# Shaping a minibinder for a PadR family regulator

How can a small helical protein match a surface that mixes aromatic rings, charged side chains and exposed backbone? Rings need close packing, charges need partners or water, and backbone groups need well-aimed hydrogen bonds. The target here, a PadR family DNA-binding transcriptional regulator from Alicyclobacillaceae, presents all of these across a helix and two strands joined by a loop.

Target sequence: MAKDTSLPGKQNRHLPAFILLFLSKEDTHGGALWNRMNEMMPANWGIDSGAVYRVLRDLEERQCVTSYWNTEDTGPAKRIYHITPIGLDELKMWYEDICLRKKNLDFFIHEYESLNRIHEFNGETKE

Starting minibinder, 63 residues: SPEEEEIARAKQELRESADRVYKKKGFSAEEREFMIKDLLAQVDGMSAAEIRKFTEEIVKANQ

Computed backbone of the complex, before any changes:
């Protein structure tokens, strides 16, 4: 479902960054993380729930998060994730990476917007 | 492959075990279908042995 848009290079590169960010604010389960991701990006980048869980397993293997089964609520048992100090360090590295990428994207947007001046100049003879 | 067949069997075991414990806890068929779909997403990419261990955890956690 999430793949019905056509641009090549679809990647959830920053999925670990957002997962760590959300966990830095609140311990929670994978379903809630998936819901938060979808609320954040409903139009462009559908996120496969399997991808969320694969990232969580990778983060846990690398000790960036820990988890336990919460059985005290009235619903089904849920696996609760908690960010560790190692995970907070990785989150900072993601922040720095994202800042760098934002600069590159800002450059692209600026250069694209300058095309309006060129297009308007060339289109002037058509109107 | 024999490995893919074993994974499929482990996933079916998870499905059946989760349905049984959720039904016992009083969840509707619609609720159980949703919860089991989420469990199957949770084990995506796991080996059959890992899925079977996860199934044991689910049964234990929901008793």

Every structure and outcome below is computed, and none comes from a binding experiment. Each variant makes one replacement in the working design, meaning the best binder so far, and is compared with it.

## 1. D38E

Predicted affinity decreases with D38E. In the binder's second helix, D38 hydrogen bonds to target Y53, whereas the glutamate variant cannot be placed reliably on the target. The charge is unchanged, so the extra methylene is the likely problem.

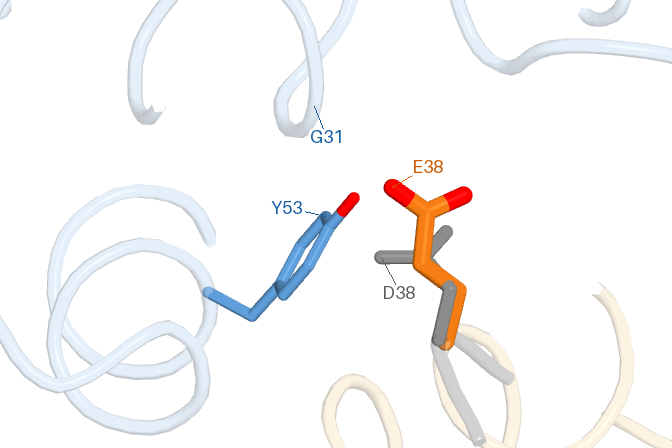
D38E near target G31 and Y53, with the old side chain in gray, the new one in orange and target residues in blue. The close-ups each come from a single predicted structure, whose polar contacts are dashed; a bond that most other predictions lack is treated as absent in the text.

## 2. K25I

The K25I variant is predicted to bind more weakly. K25, in the binder's first helix, only grazes target G75, yet with isoleucine the binding arrangement becomes uncertain. A branched hydrocarbon may suit this exposed backbone less well than a flexible, polar chain.

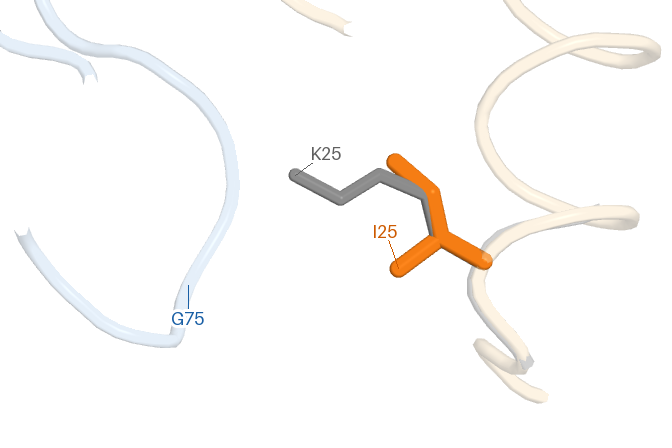
K25I beside target G75, with the variant laid onto the earlier design's pose.

## 3. G45A

G45A is predicted to be harmless, but no improvement. In the loop after the binder's second helix, glycine brushes target R57. Alanine instead rests against target R54, while binder D44 and E57 gain packing against target G50 and W69, respectively. Added contacts do not guarantee a better design, and glycine stays.

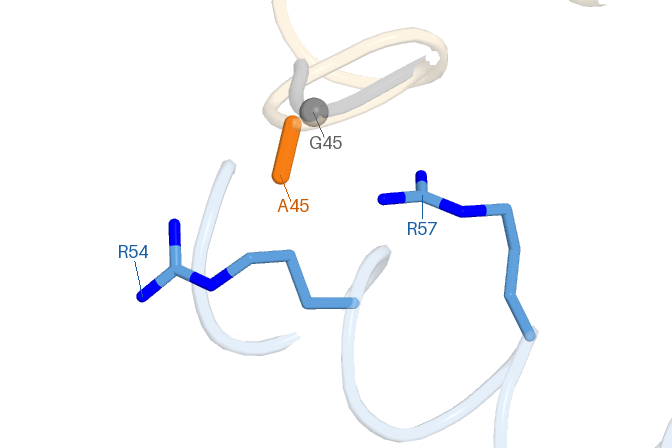
G45A with target R54 and R57.

## 4. D44G

D44G is predicted to be harmful. The binder's loop aspartate forms a salt bridge with target R54 and a backbone hydrogen bond with target R57. Glycine leaves no dependable model of the complex, plausibly because it removes the charge pair and loosens the loop.

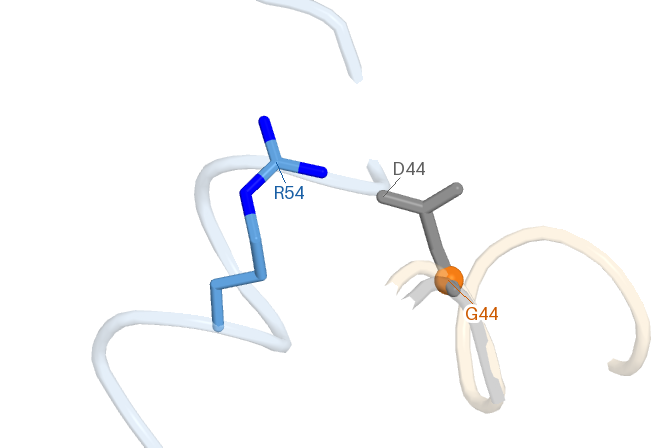
D44G next to target R54.

## 5. M35E

With M35E, predicted affinity increases. Methionine in the binder's second helix lies against target P76. Glutamate preserves that packing and adds a salt bridge to target K78, suggesting that its methylenes cover the proline while its tip answers the nearby charge. M35E enters the working design.

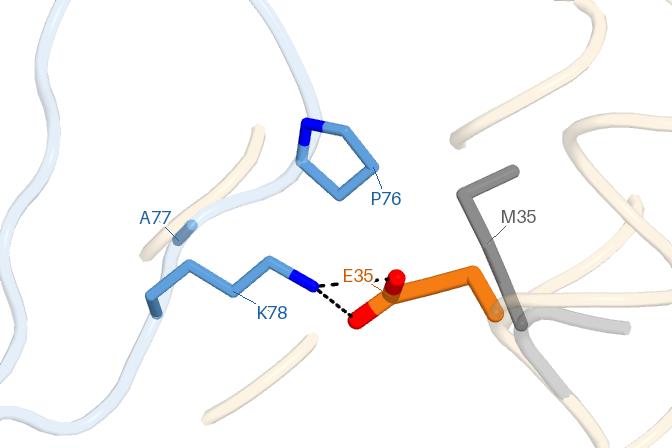
M35E alongside target P76, A77 and K78.

## 6. F27I

The F27I variant is predicted to bind much more tightly. Both side chains at this binder loop position sit against target G75 and P76, but with isoleucine, binder K25 gains a hydrogen bond to the backbone of target G75. The smaller residue may let this part of the binder settle closer to the target loop. F27I is carried forward with M35E.

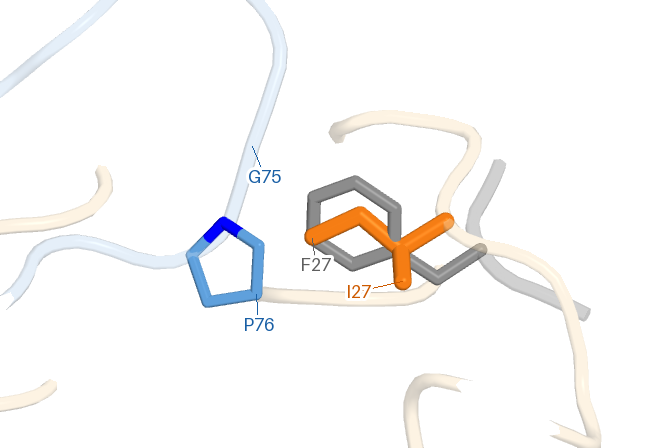
F27I at target G75 and P76.

## 7. D38Y

Predicted affinity decreases sharply with D38Y. Aspartate both touches and hydrogen bonds to target Y53, while tyrosine lies against target G31 and W34 instead. Binder D44 also loses its packing with target G50, and binder E57 its hydrogen bond to target W69. The bulky ring appears to shift the wider interface.

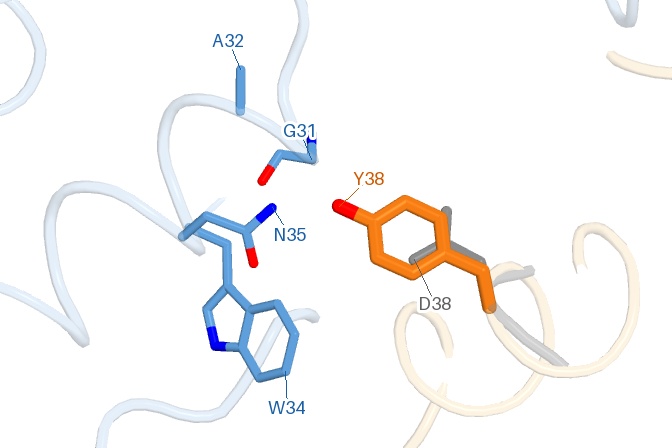
D38Y with target G31, A32, W34 and N35, the old binder laid onto the new pose.

## 8. I58T

I58T is far inferior by the score. Isoleucine in the binder's third helix meets the indole of target W69, and the threonine variant finds no convincing bound position. A hydroxyl is probably costly to bury against this largely nonpolar ring.

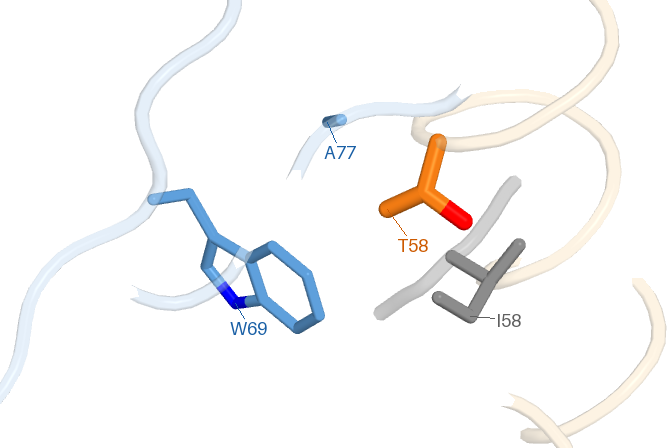
I58T near target W69 and A77.

## 9. N62T

Weaker binding is predicted for N62T. Near the end of the binder's third helix, asparagine packs against target A77 and hydrogen bonds to its backbone. Threonine makes only glancing contact, probably because its polar group cannot reach as far as the amide.

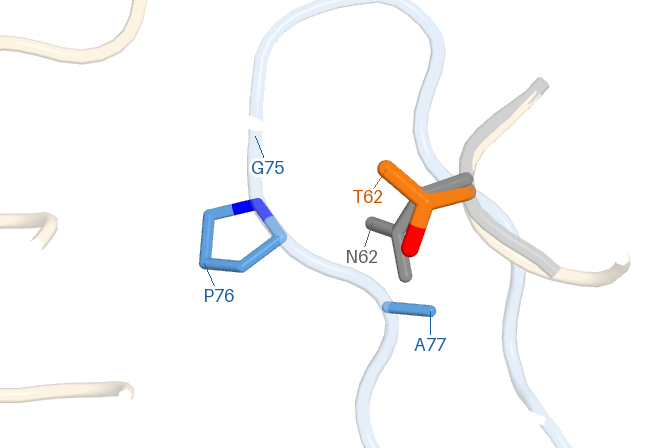
N62T beside target G75, P76 and A77.

## 10. D38H

D38H lowers predicted affinity. Histidine retains a hydrogen bond to target Y53, but packs against target W34 in place of that tyrosine, and binder D44 loses contact with target G50. Keeping the hydrogen bond seems insufficient when the side chain is larger than aspartate.

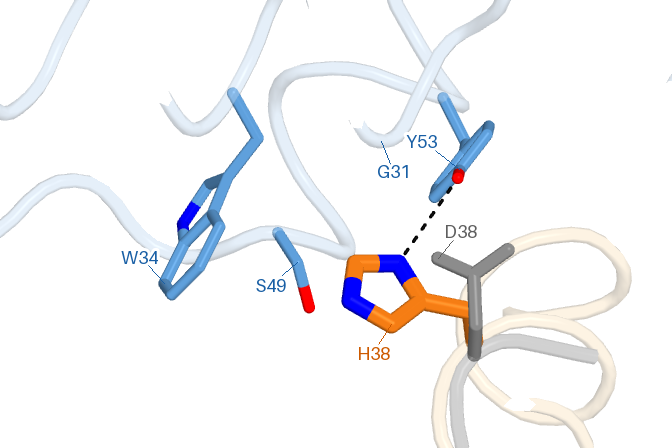
D38H among target G31, W34, S49 and Y53.

## 11. E31P

The replacement E31P is predicted to be harmful. Glutamate in the binder's second helix leans on target P76, while proline makes no consistent contact with the target. The lost packing may explain this, although proline's rigid backbone could also disturb the helix.

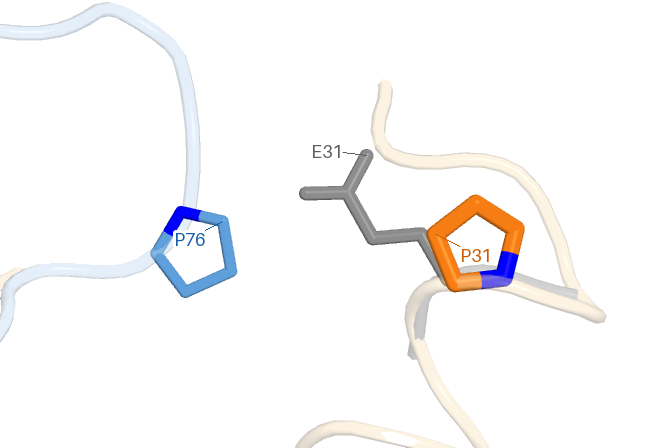
E31P and target P76.

## 12. Y22W

Y22W is predicted to bind far more weakly. At this position in the binder's first helix, both rings pack against target P76, so the contacts do not explain the drop. The larger indole might fit poorly among its neighbors.

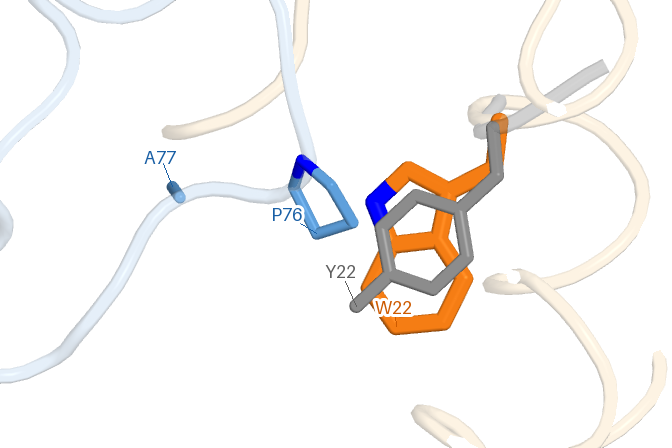
Y22W near target P76 and A77.

## 13. A61D

A large decrease in predicted affinity follows A61D. Alanine in the binder's third helix rests on target W69. Aspartate still touches that ring and also reaches target T71, but binder E57 loses its packing with the tryptophan. Stripping water from a carboxylate here probably costs more than the added contact returns.

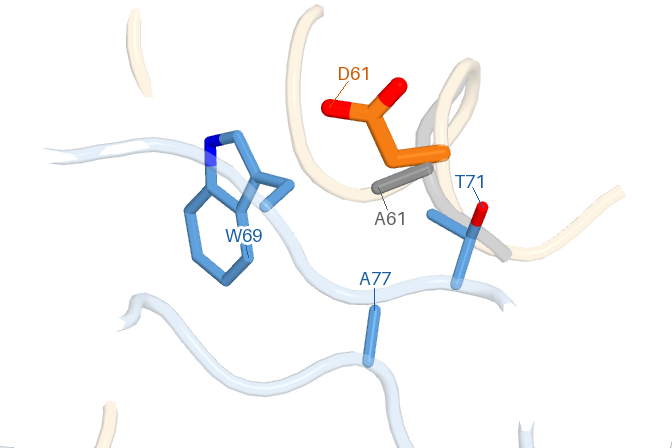
A61D with target W69, T71 and A77.

## 14. Q42E

By the score, Q42E is inferior. Glutamine in the binder's second helix packs against target Y53 and makes a backbone hydrogen bond with target R57. Glutamate keeps both and adds a salt bridge to target R79, so the contacts alone do not account for the result. Partly burying a charge may outweigh the benefit of pairing it.

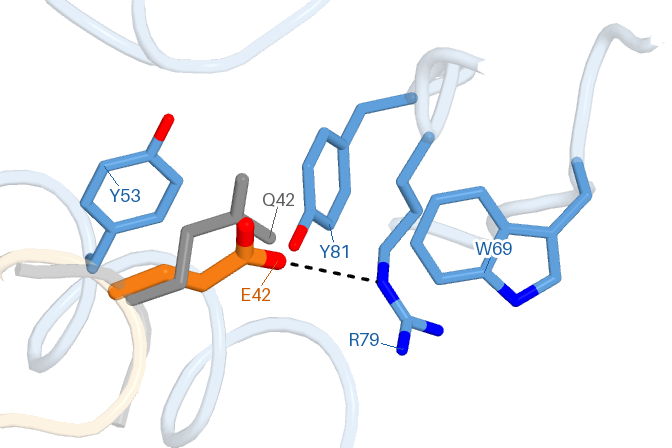
Q42E among target Y53, W69, R79 and Y81.

## 15. K25Q

Predicted affinity falls with K25Q. Lysine's hydrogen bond to the backbone of target G75 gives way to faint contact with target G75 and P76, and binder E31 no longer packs against that proline. Glutamine can donate hydrogen bonds too, so lysine's reach or charge may be what matters.

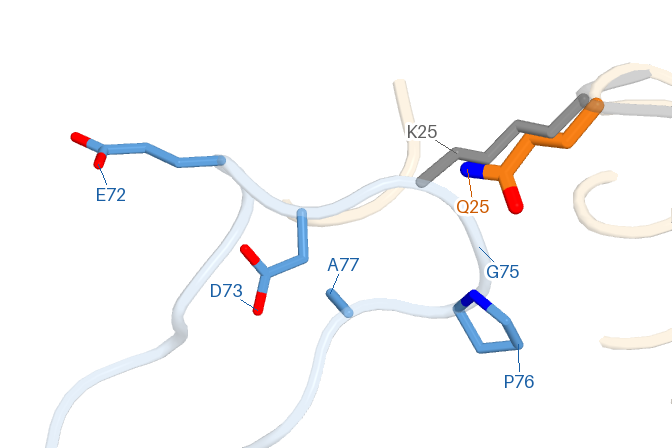
K25Q beside target E72, D73, G75, P76 and A77.

## 16. N62G

The N62G variant is expected to bind more weakly. Asparagine's packing and hydrogen bond with target A77 disappear, leaving no lasting contact at this position. Together with N62T, this suggests that the amide helps secure the binder's last helix.

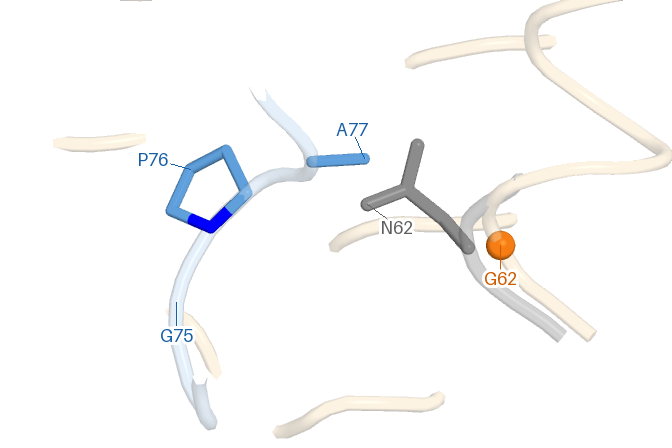
N62G near target G75, P76 and A77.

## 17. I58A

I58A is predicted to be helpful. Like isoleucine, alanine packs against target W69, although binder E57 loses its hydrogen bond to that tryptophan. Alanine favors helices and may give the ring more room. Its contrast with threonine suggests that nonpolar character matters more here than bulk. I58A joins the working design.

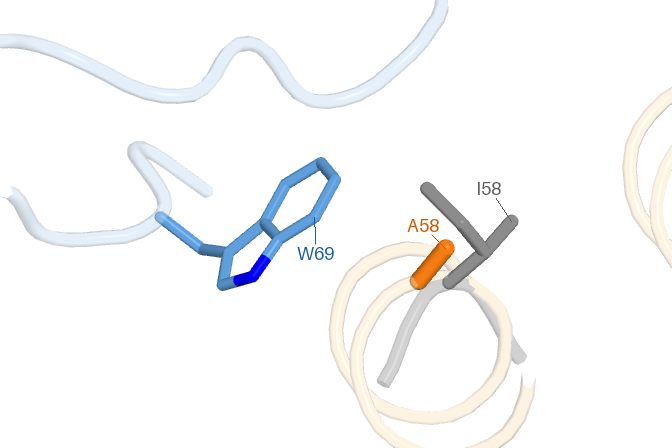
I58A at target W69.

## 18. E35D

E35D is predicted to be very harmful. Glutamate covers target P76 and pairs with target K78, whereas the aspartate variant has no trustworthy placement. With the same charge on a shorter chain, it probably cannot span both partners.

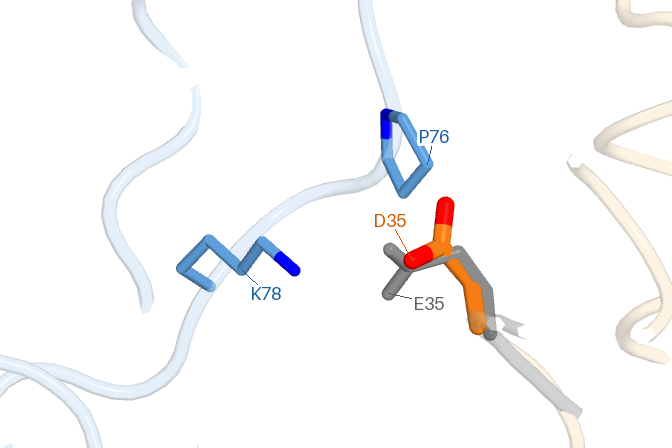
E35D with target P76 and K78, the variant laid onto the earlier design's pose.

## 19. G45S

Predicted affinity is essentially unchanged by G45S. Glycine skims target R57, and serine only skims target R54 and R57. As with alanine, a small side chain seems tolerated without benefit, and the replacement is not kept.

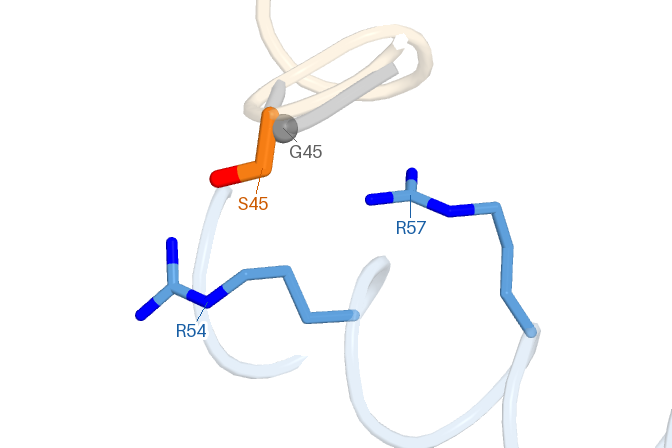
G45S beside target R54 and R57.

## The final design

The best design carries F27I/M35E/I58A. It is predicted to bind much more tightly than the starting binder, and its interface is modelled with confidence.

Final sequence: SPEEEEIARAKQELRESADRVYKKKGISAEEREFEIKDLLAQVDGMSAAEIRKFTEEAVKANQ

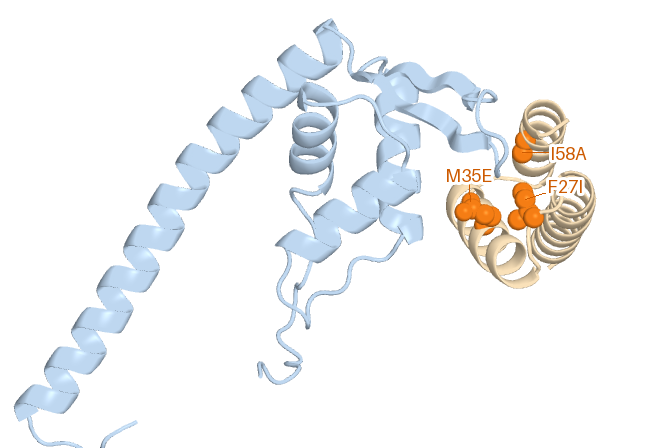
The whole final complex, with the target in pale blue, the binder in pale orange and the F27I/M35E/I58A side chains as orange spheres.

## What this target wants from a binder

Around target G75 and P76, the predictions favor snug packing bordered by long polar side chains. Binder Y22, I27, E31 and E35 surround the proline, with tyrosine preferred to tryptophan at 22 and isoleucine to phenylalanine at 27. Binder K25 reaches the backbone of target G75, and binder E35 appears to need its full length to pair with target K78.

Along the target helix, they favor precisely placed polar groups: binder D38 and neutral Q42 against target Y53, and binder D44 opposite target R54. Binder A41 and M46 add packing but are untested, while position 45 accepts glycine, alanine or serine about equally.

At target W69, they favor a nonpolar face, formed by binder A58, A61 and the untested F54. Nearby, the amide of binder N62 holds the backbone of target A77.

The predictions argue against enlarging binder position 38, putting polar groups at 58 or 61, introducing proline at 31, or shortening the side chains at 25, 35, 44 and 62. A new salt bridge is favored at binder position 35 but not at 42, so each charge has to be judged in its surroundings.